Designing a minibinder against a UspA domain protein

The binder covers a largely nonpolar surface on a UspA domain-containing protein from Streptosporangiales: an exposed strand, the helices beside it and a stretch of the C-terminal tail. All structures and outcomes here are computed rather than measured, with each effect judged by comparing predicted interfaces.

The target sequence is: MRLRRIVVGTDGTPQSETALVWAADEAVRRQAELVIVHAWGAPAEHHAPYARYTWHRDLAFQRSRASAALDRAVAAVHDARPGLSVRPELVRGRPEVVLAGGAEGAELLVLGSAANQAGDGHLGPVLLACLRRPPCPVVVVPPVPAVVSRLPEVTLVGSA

The starting binder, 65 residues long, is: MRRLEIYEAGDSALIIFFDEDDEAPLIVIMAKERAADFDFSRLTIDDTMPPEEVEKIVRRRRRLQ

Co-folded model of the target and the binder:
């Protein structure tokens, strides 16, 4: 027997705790496993190809920081919902790729707003990827700015 | 008073649920064909809008039927 899955993405910041708690509550209500995914170690646009560090040492440090961030997310969920079945996943890669793959076939993919913004009011790559090809129903908590409704590819078709 | 807006984005539906203060507390994205079958009553969403009303609004979108 396979448990239903709710997948929540976290960036390890306190701002992502709202999405974590929302997803945990939903997982309890649905009697589902909560899968907490943290994507790390993606190549940055400003990667320096000739850095004096050995890049293996930088990756180990980055992984250690990412692991600690995931541990904090798990602790926050266990503090909020102690009996919930939680599966942490630390995955190297770009978040839009990692989350799409991890959420394939899940009941829900839950995202925090910080992961969905570029910091200048534009949509981040995860939300854009989900708009183009959602892996399952996607819930964004807390909501993204109203700018999403003004994108040229987004058309109002009804309201109530 | 809770309300929602339904948007179309290519092959996806984007649904925005607003709370009583006209804030947007929840945004849901799914494939358009999935939206016709999705049971919004299973989300932690405003109890003031009956689930059947939400489903009727989603189904009225011509692009999803």
């Amino acid at each position: 027997m396979r448990l239903r899955r709710i997948v929540v993405g976290t960036d390890g910041t306190p701002q992502s705790e709202t999405a974590l708690v929302w997803a945990a509550d939903e997982a309890v209500r649905r009697q589902a496993e909560l899968v907490i995914v943290h994507a790390w170690g993606a190549p940055a646009e400003h990667h320096a190809p000739y850095a004096r560090y050995t890049w293996h040492r930088d990756l180990a440090f980055q992984r250690s920081r990412a692991s600690a961030a995931l541990d904090r997310a798990v602790a926050a969920v266990h503090d909020a919902r102690p009996g919930l079945s939680v599966r942490p996943e630390l995955v190297r890669g770009r978040p839009e790729v990692v989350l799409a793959g991890g959420a394939e076939g899940a009941e829900l993919l839950v995202l925090g707003s910080a992961a969905n913004q570029a910091g200048d009011g534009h949509l981040g790559p995860v939300l854009l990827a989900c708009l183009r090809r959602p892996p399952c129903p996607v819930v964004v908590v807390p909501p993204v700015p109203a700018v999403v409704s003004r994108l040229p590819e987004v058309t109002l078709v009804g309201s109530a | 008073m809770r309300r929602l807006e339904i948007y179309e984005a290519g092959d996806s539906a984007l649904i925005i649920f607003f709370d009583e203060d006209d804030e947007a507390p929840l945004i849901v994205i799914m494939a358009k064909e999935r939206a016709a079958d999705f049971d919004f009553s299973r989300l932690t969403i405003d109890d003031t809008m009956p689930p059947e009303e939400v489903e009727k609004i989603v189904r009225r979108r011509r692009r999803l039927q």

At the start, Ile27 and Ile29 in the binder's third strand make backbone hydrogen bonds with target Val140 and Val138. The following loop reaches target Trp22 and Glu26, while the first strand pairs with the target's tail. Each candidate is made from the running best and compared with it.

What happens with Y7R+R60E+R61L, in the first strand and the helix? It scores above the start and becomes the running best. Binder Tyr7 lay against target Val154, Thr155 and Leu156, whereas Arg7 finds no lasting partner. The binder shifts, Glu60 meets target Leu123 and Leu128, and position 61 trades target Val157 for Leu131. Leucine against leucine is plausibly favorable, but no single mutation can take the credit.

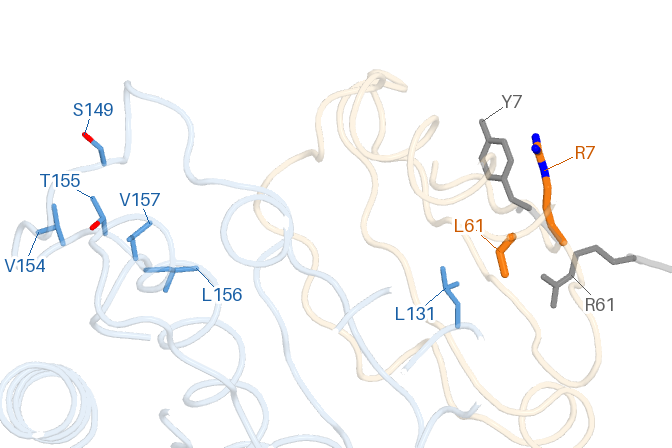
Y7R and R61L, with old side chains in gray, new ones in orange and target residues, including Leu131 and Val154 to Val157, in blue. Dashes in these pictures mark polar contacts in a single prediction; some don't hold up in repeat predictions, and the text doesn't count them.

How does I29W+L43Y+K56H fare? It is a large predicted loss, and the binder can no longer be placed reliably. Ile29 sat against target Leu131 and Pro134, loop residue Leu43 against target Trp22, and helix residue Lys56 against target Gly121 and Leu123. The larger aromatic rings may not fit those spaces.

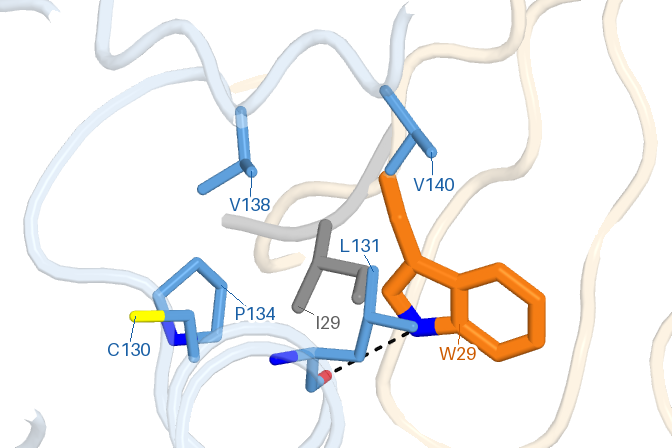
I29W beside target Leu131, Pro134 and Val138.

What of D47M+T48Y, in the binder's long loop? The pair is expected to hurt. Both original residues only grazed the target. In a shifted pose, Met47 contacts target Thr18, Trp22, Val141 and Pro142, and Tyr48 meets target Ala146. This added packing does not explain the loss.

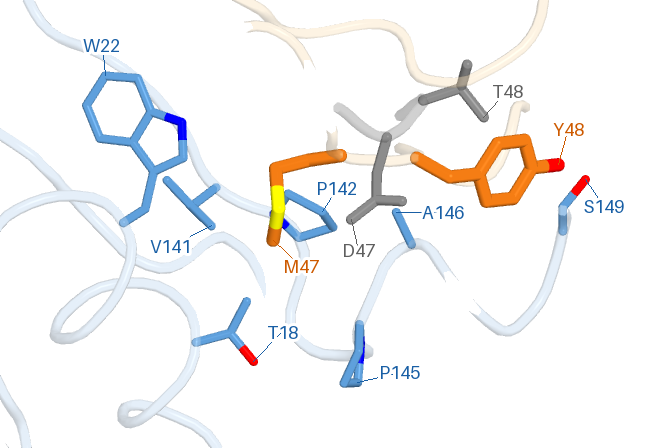
D47M and T48Y with target Thr18, Trp22, Val141, Pro142 and Ala146.

Where does I27K+T44I+D46E land? It scores far below the running best, with no dependable binding position. Ile27 paired with target Val140, loop residue Thr44 hydrogen-bonded to target Trp22 and Arg29, and Asp46 had no stable contact. Putting charge beside a nonpolar strand or removing threonine's hydroxyl could each be costly.

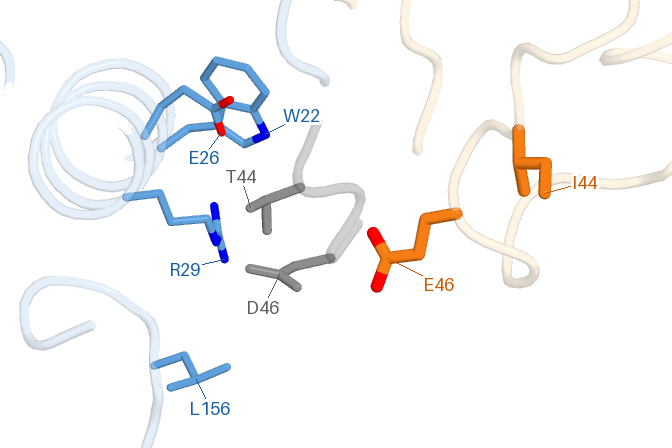
T44I and D46E laid onto the earlier pose, with target Trp22, Glu26 and Arg29.

What does I27L+I57V+L64Y do? It makes the design less likely to bind, by the model. Leu27 keeps the backbone bond to target Val140 and adds packing there. But the pose moves, and helix positions 57 and 64 lose target Leu123 and Arg132 respectively, which may outweigh the addition.

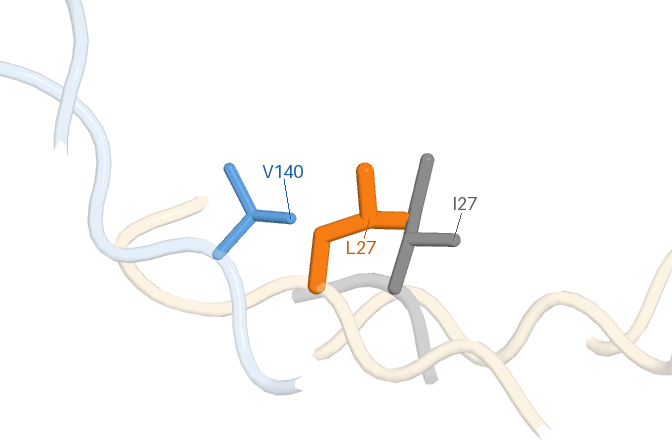
I27L beside target Val140.

And I29K+E53D? This candidate is expected to hurt greatly, and its placement is uncertain. Lysine brings a charge to where Ile29 met target Leu131 and Pro134, probably a poor match. Shortening the binder helix's Glu53 might also break its hydrogen bond to target Gln117.

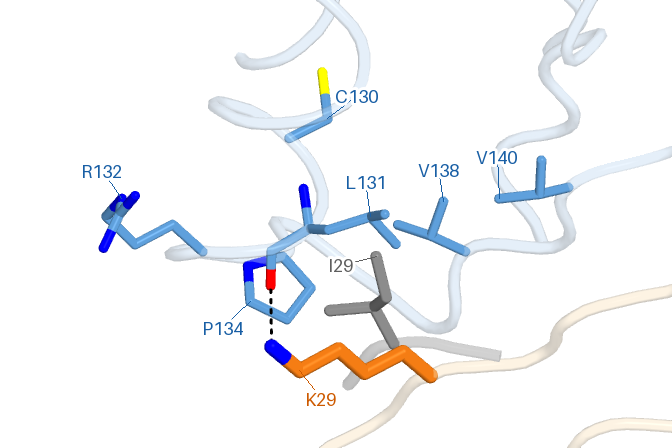
I29K with target Leu131, Pro134 and Val138.

Which way does R34K+D46L+L64K go? It scores far below the running best. Loop residue Arg34 rested on target Pro137 and helix residue Leu64 on target Arg132, while Asp46 had no regular partner. Lys64 might repel that target arginine, but without a trustworthy pose the cause stays open.

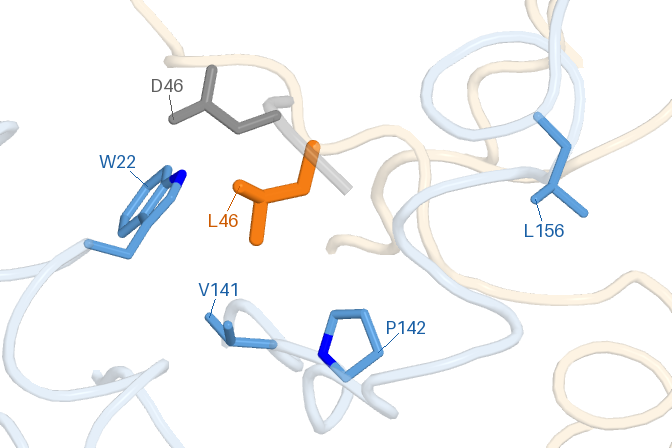
D46L with target Trp22, Val141 and Pro142.

What follows from I45R+L64S? The result is a predicted loss. Loop residue Ile45 only brushed target Trp22, and Arg45 holds no stable contact, while the small Ser64 nearly loses touch with target Arg132. Binder Thr44 also loses its hydrogen bonds to target Trp22 and Arg29, suggesting that part of the cost is indirect.

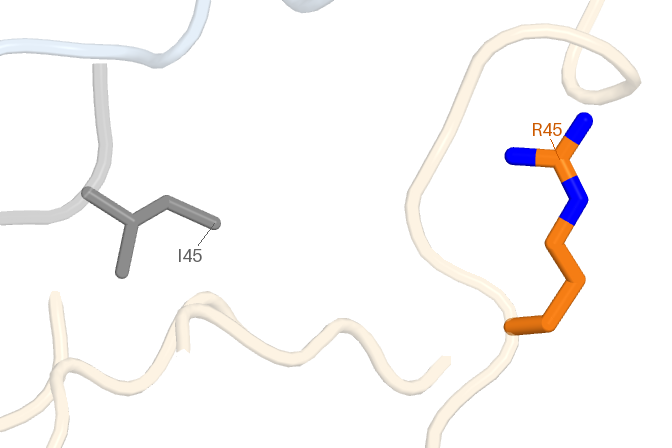
I45R, with the old binder laid onto the new pose.

How about I27F+I29K, both in the third strand? It is much less likely to bind, by the model, which settles on no clear arrangement. Both isoleucines paired with the target strand, at Val140 and Val138. Lys29 again accompanies a large loss, consistent with charge being unwelcome there, though the bulky Phe27 may contribute.

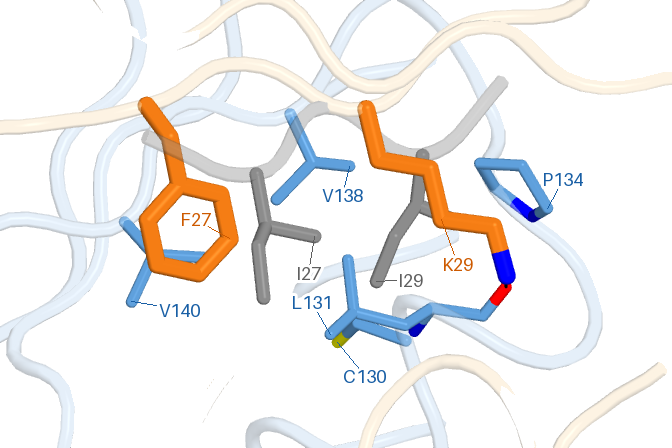
I27F and I29K with target Leu131, Val138 and Val140.

What comes of S12L+T48M? It is a large predicted loss, leaving the pose unresolved. Ser12, in the second strand, hydrogen-bonded to the backbone of target Leu131, which a leucine side chain cannot do. Thr48 only skimmed target Pro142 and Pro143, so losing the serine is a plausible cause, though it is not tested alone.

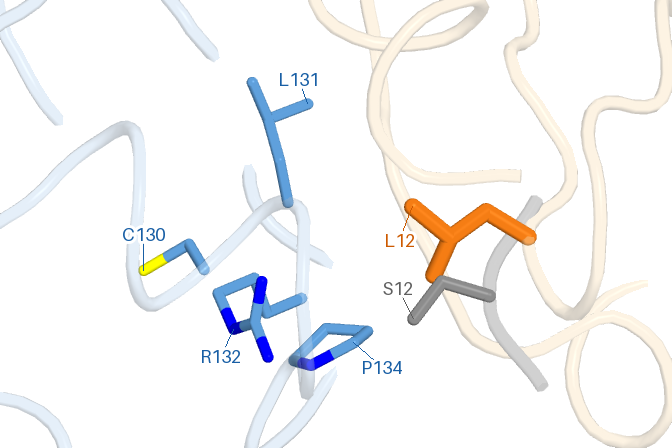
S12L beside target Cys130, Leu131 and Arg132.

How does L26E+R34Y+M49I compare? It scores far below the running best and yields no credible placement. Leu26, in the third strand, lay among target Trp22, Val139 and Val141, where burying glutamate would probably be expensive. The loop mutations also put contacts at risk: Arg34 with target Pro137, and Met49 with target Ser113, Val140 and Pro142.

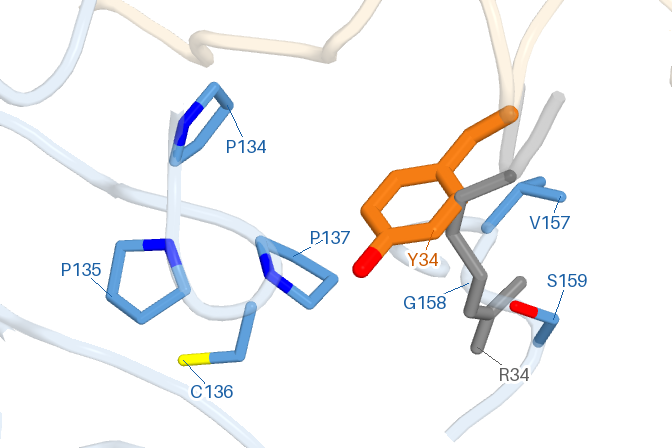
R34Y with target Pro134 to Pro137.

What about S12Q+L26Y? It is expected to hurt badly, again with the binder's position in doubt. Glutamine can hydrogen-bond but may be too long to replace serine at target Leu131, and tyrosine may crowd leucine's place beside target Trp22. Size could matter as well as polarity.

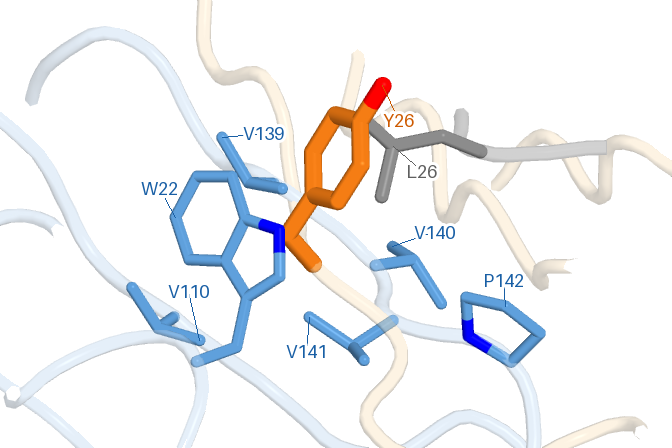
L26Y laid onto the earlier pose, with target Trp22, Val139 and Val141.

Where does I6V+P25V, in the first and third strands, leave the design? It is a predicted gain and becomes the running best. Val6 lightly touches target Val154, where Ile6 had no stable contact. Pro25 grazed target Pro142, and Val25 skims target Val140 through Pro143. As the pose shifts, binder Ile16, Ala24 and Ile27 gain packing on target Leu151, Pro143 and Val140 respectively. Valine suits a strand better than proline, which may help, although the two mutations are not separated here.

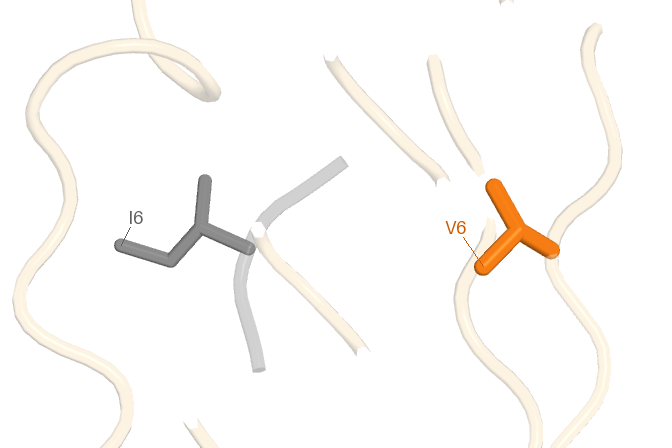
I6V, with the old binder laid onto the new pose.

What does I27K+I29L bring? It scores far below the new running best. Both backbone bonds survive, and Leu29 reaches target Leu127, Cys130 and Pro134 as well as Leu131. Yet Lys27 gives up target Pro143 and Leu151, and in the altered pose binder Leu14 loses target Leu131 and Leu151. Strand pairing alone is apparently not enough.

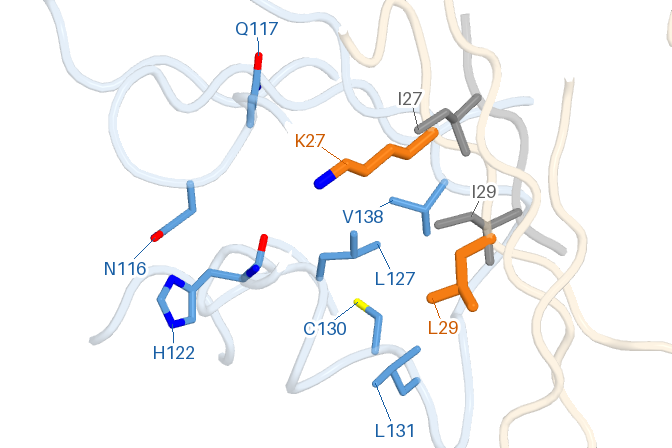
I27K and I29L with target Leu127, Cys130, Leu131 and Val138.

How does V6F+L43Q turn out? It is less likely to bind, by the model. Position 6 stays at the fringe, brushing target Thr155 instead of Val154. Leu43 rested on target Trp22, whereas the polar Gln43 meets target Arg30, and binder Ile16 and Ile27 both lose target Leu151. Giving up this nonpolar packing may account for the drop.

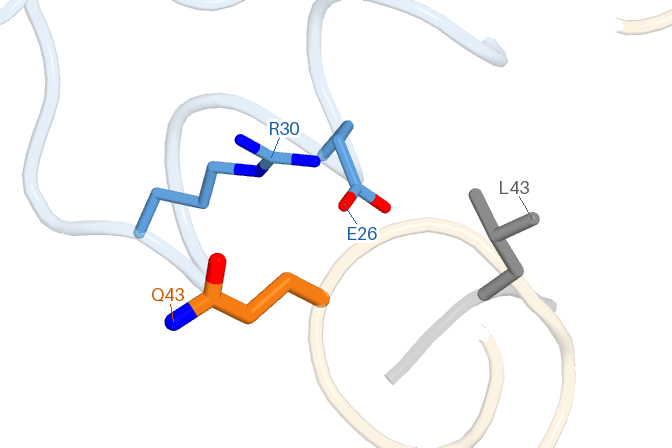
L43Q, with the old binder laid onto the new pose, beside target Glu26 and Arg30.

And I29A+T44S? This is a large predicted loss. Ala29 retains its contacts with target Leu131 and Val138, and Ser44 bonds to target Trp22 and Glu26 through its backbone but loses target Arg29. The binder moves, and its Ala9 and Leu14 lose their packing. The smaller side chains may hold the pose less well.

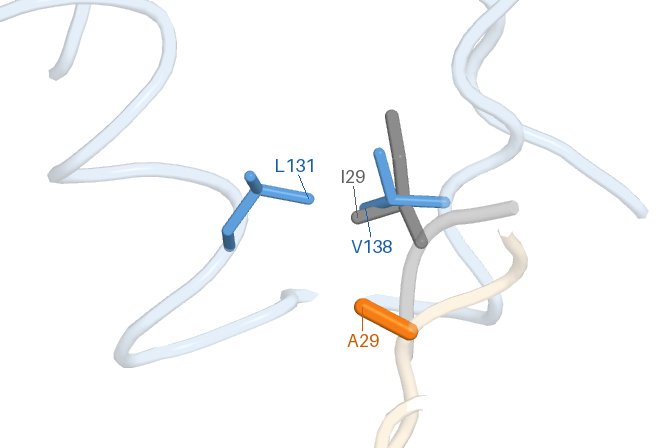
I29A, with the old binder laid onto the new pose, beside target Leu131 and Val138.

What is the effect of V6I+A24P+T44R? It is expected to hurt. Ile6 only grazes target Leu156, and loop position 24 moves from target Pro143 to Val144. Arg44 forms a salt bridge with target Asp25 but lacks threonine's hydrogen bonds to target Glu26 and Arg29. Binder Leu14 and Ile16 also lose target Leu151, and the new contacts apparently do not compensate.

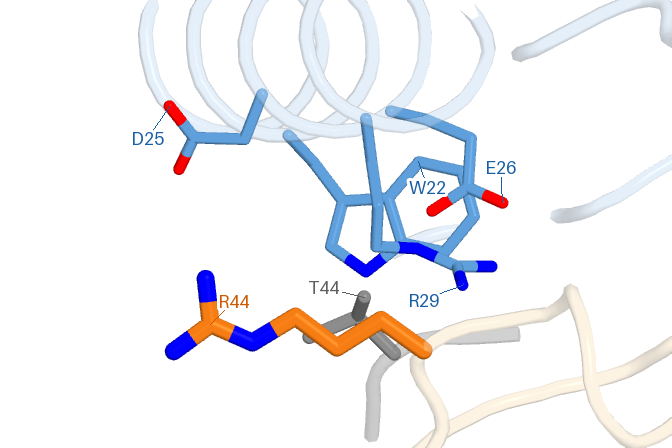
T44R with target Trp22, Asp25, Glu26 and Arg29.

Where does L14V+M30L, in the second and third strands, stand? It is more likely to bind, by the model, and becomes the running best. Val14 keeps target Leu151 but releases Leu131, and Leu30 rests on target Pro137 as methionine did. Binder Leu4 gains a backbone bond and packing with target Val157, which may outweigh the contacts lost elsewhere at target Leu151 and Pro152.

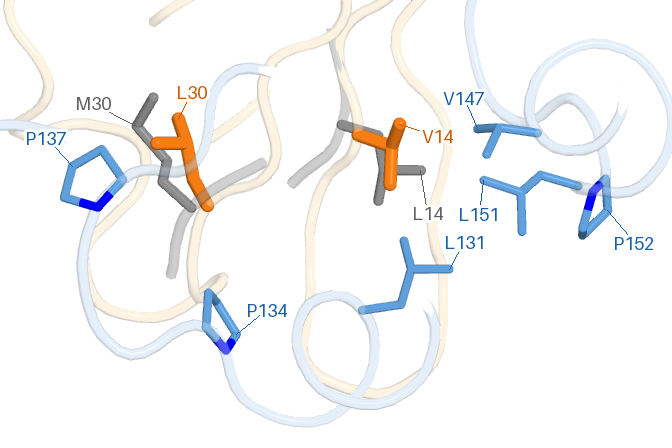
L14V and M30L with target Leu131, Pro137 and Leu151.

That candidate is the overall best, carrying I6V+Y7R+L14V+P25V+M30L+R60E+R61L. It scores far above the start, and its interface is predicted with confidence.

Its sequence is: MRRLEVREAGDSAVIIFFDEDDEAVLIVILAKERAADFDFSRLTIDDTMPPEEVEKIVRELRRLQ

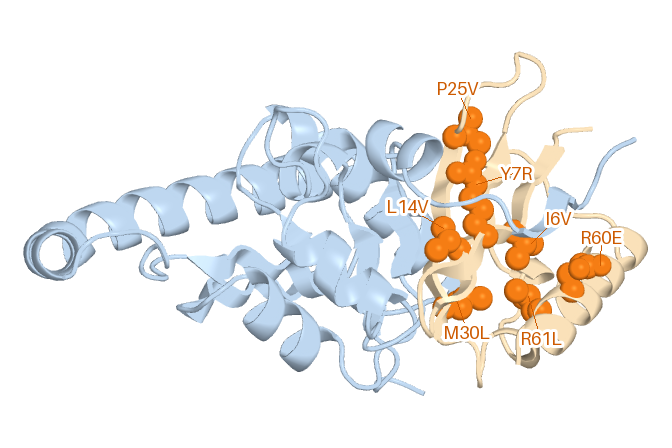
The whole final complex, with the target in pale blue, the binder in pale orange and side chains that differ from the start as orange spheres.

What, then, does this target want from a binder? The predictions favor a strand paired with target Val138 and Val140 and lined with medium-sized nonpolar side chains: binder Leu26 against target Trp22 and Val139, Ile27 against target Pro143, and Ile29 against target Leu131 and Pro134. Around it, they favor nonpolar Leu30 and Phe38 on target Pro137, Leu43 on target Trp22, and two small hydrogen-bonding residues, Ser12 for target Leu131 and Thr44 for target Glu26 and Arg29. In the final model, the binder's first strand also pairs with the target's tail, where Arg7 now forms a salt bridge with target Glu153.

The predictions argue against charges or aromatic rings at binder positions 26, 27 and 29, and against replacing Ser12 or Thr44, although these mutations always came with others. They favor preserving the fit of the whole interface, since extra contacts at one position can come with a lower-scoring design.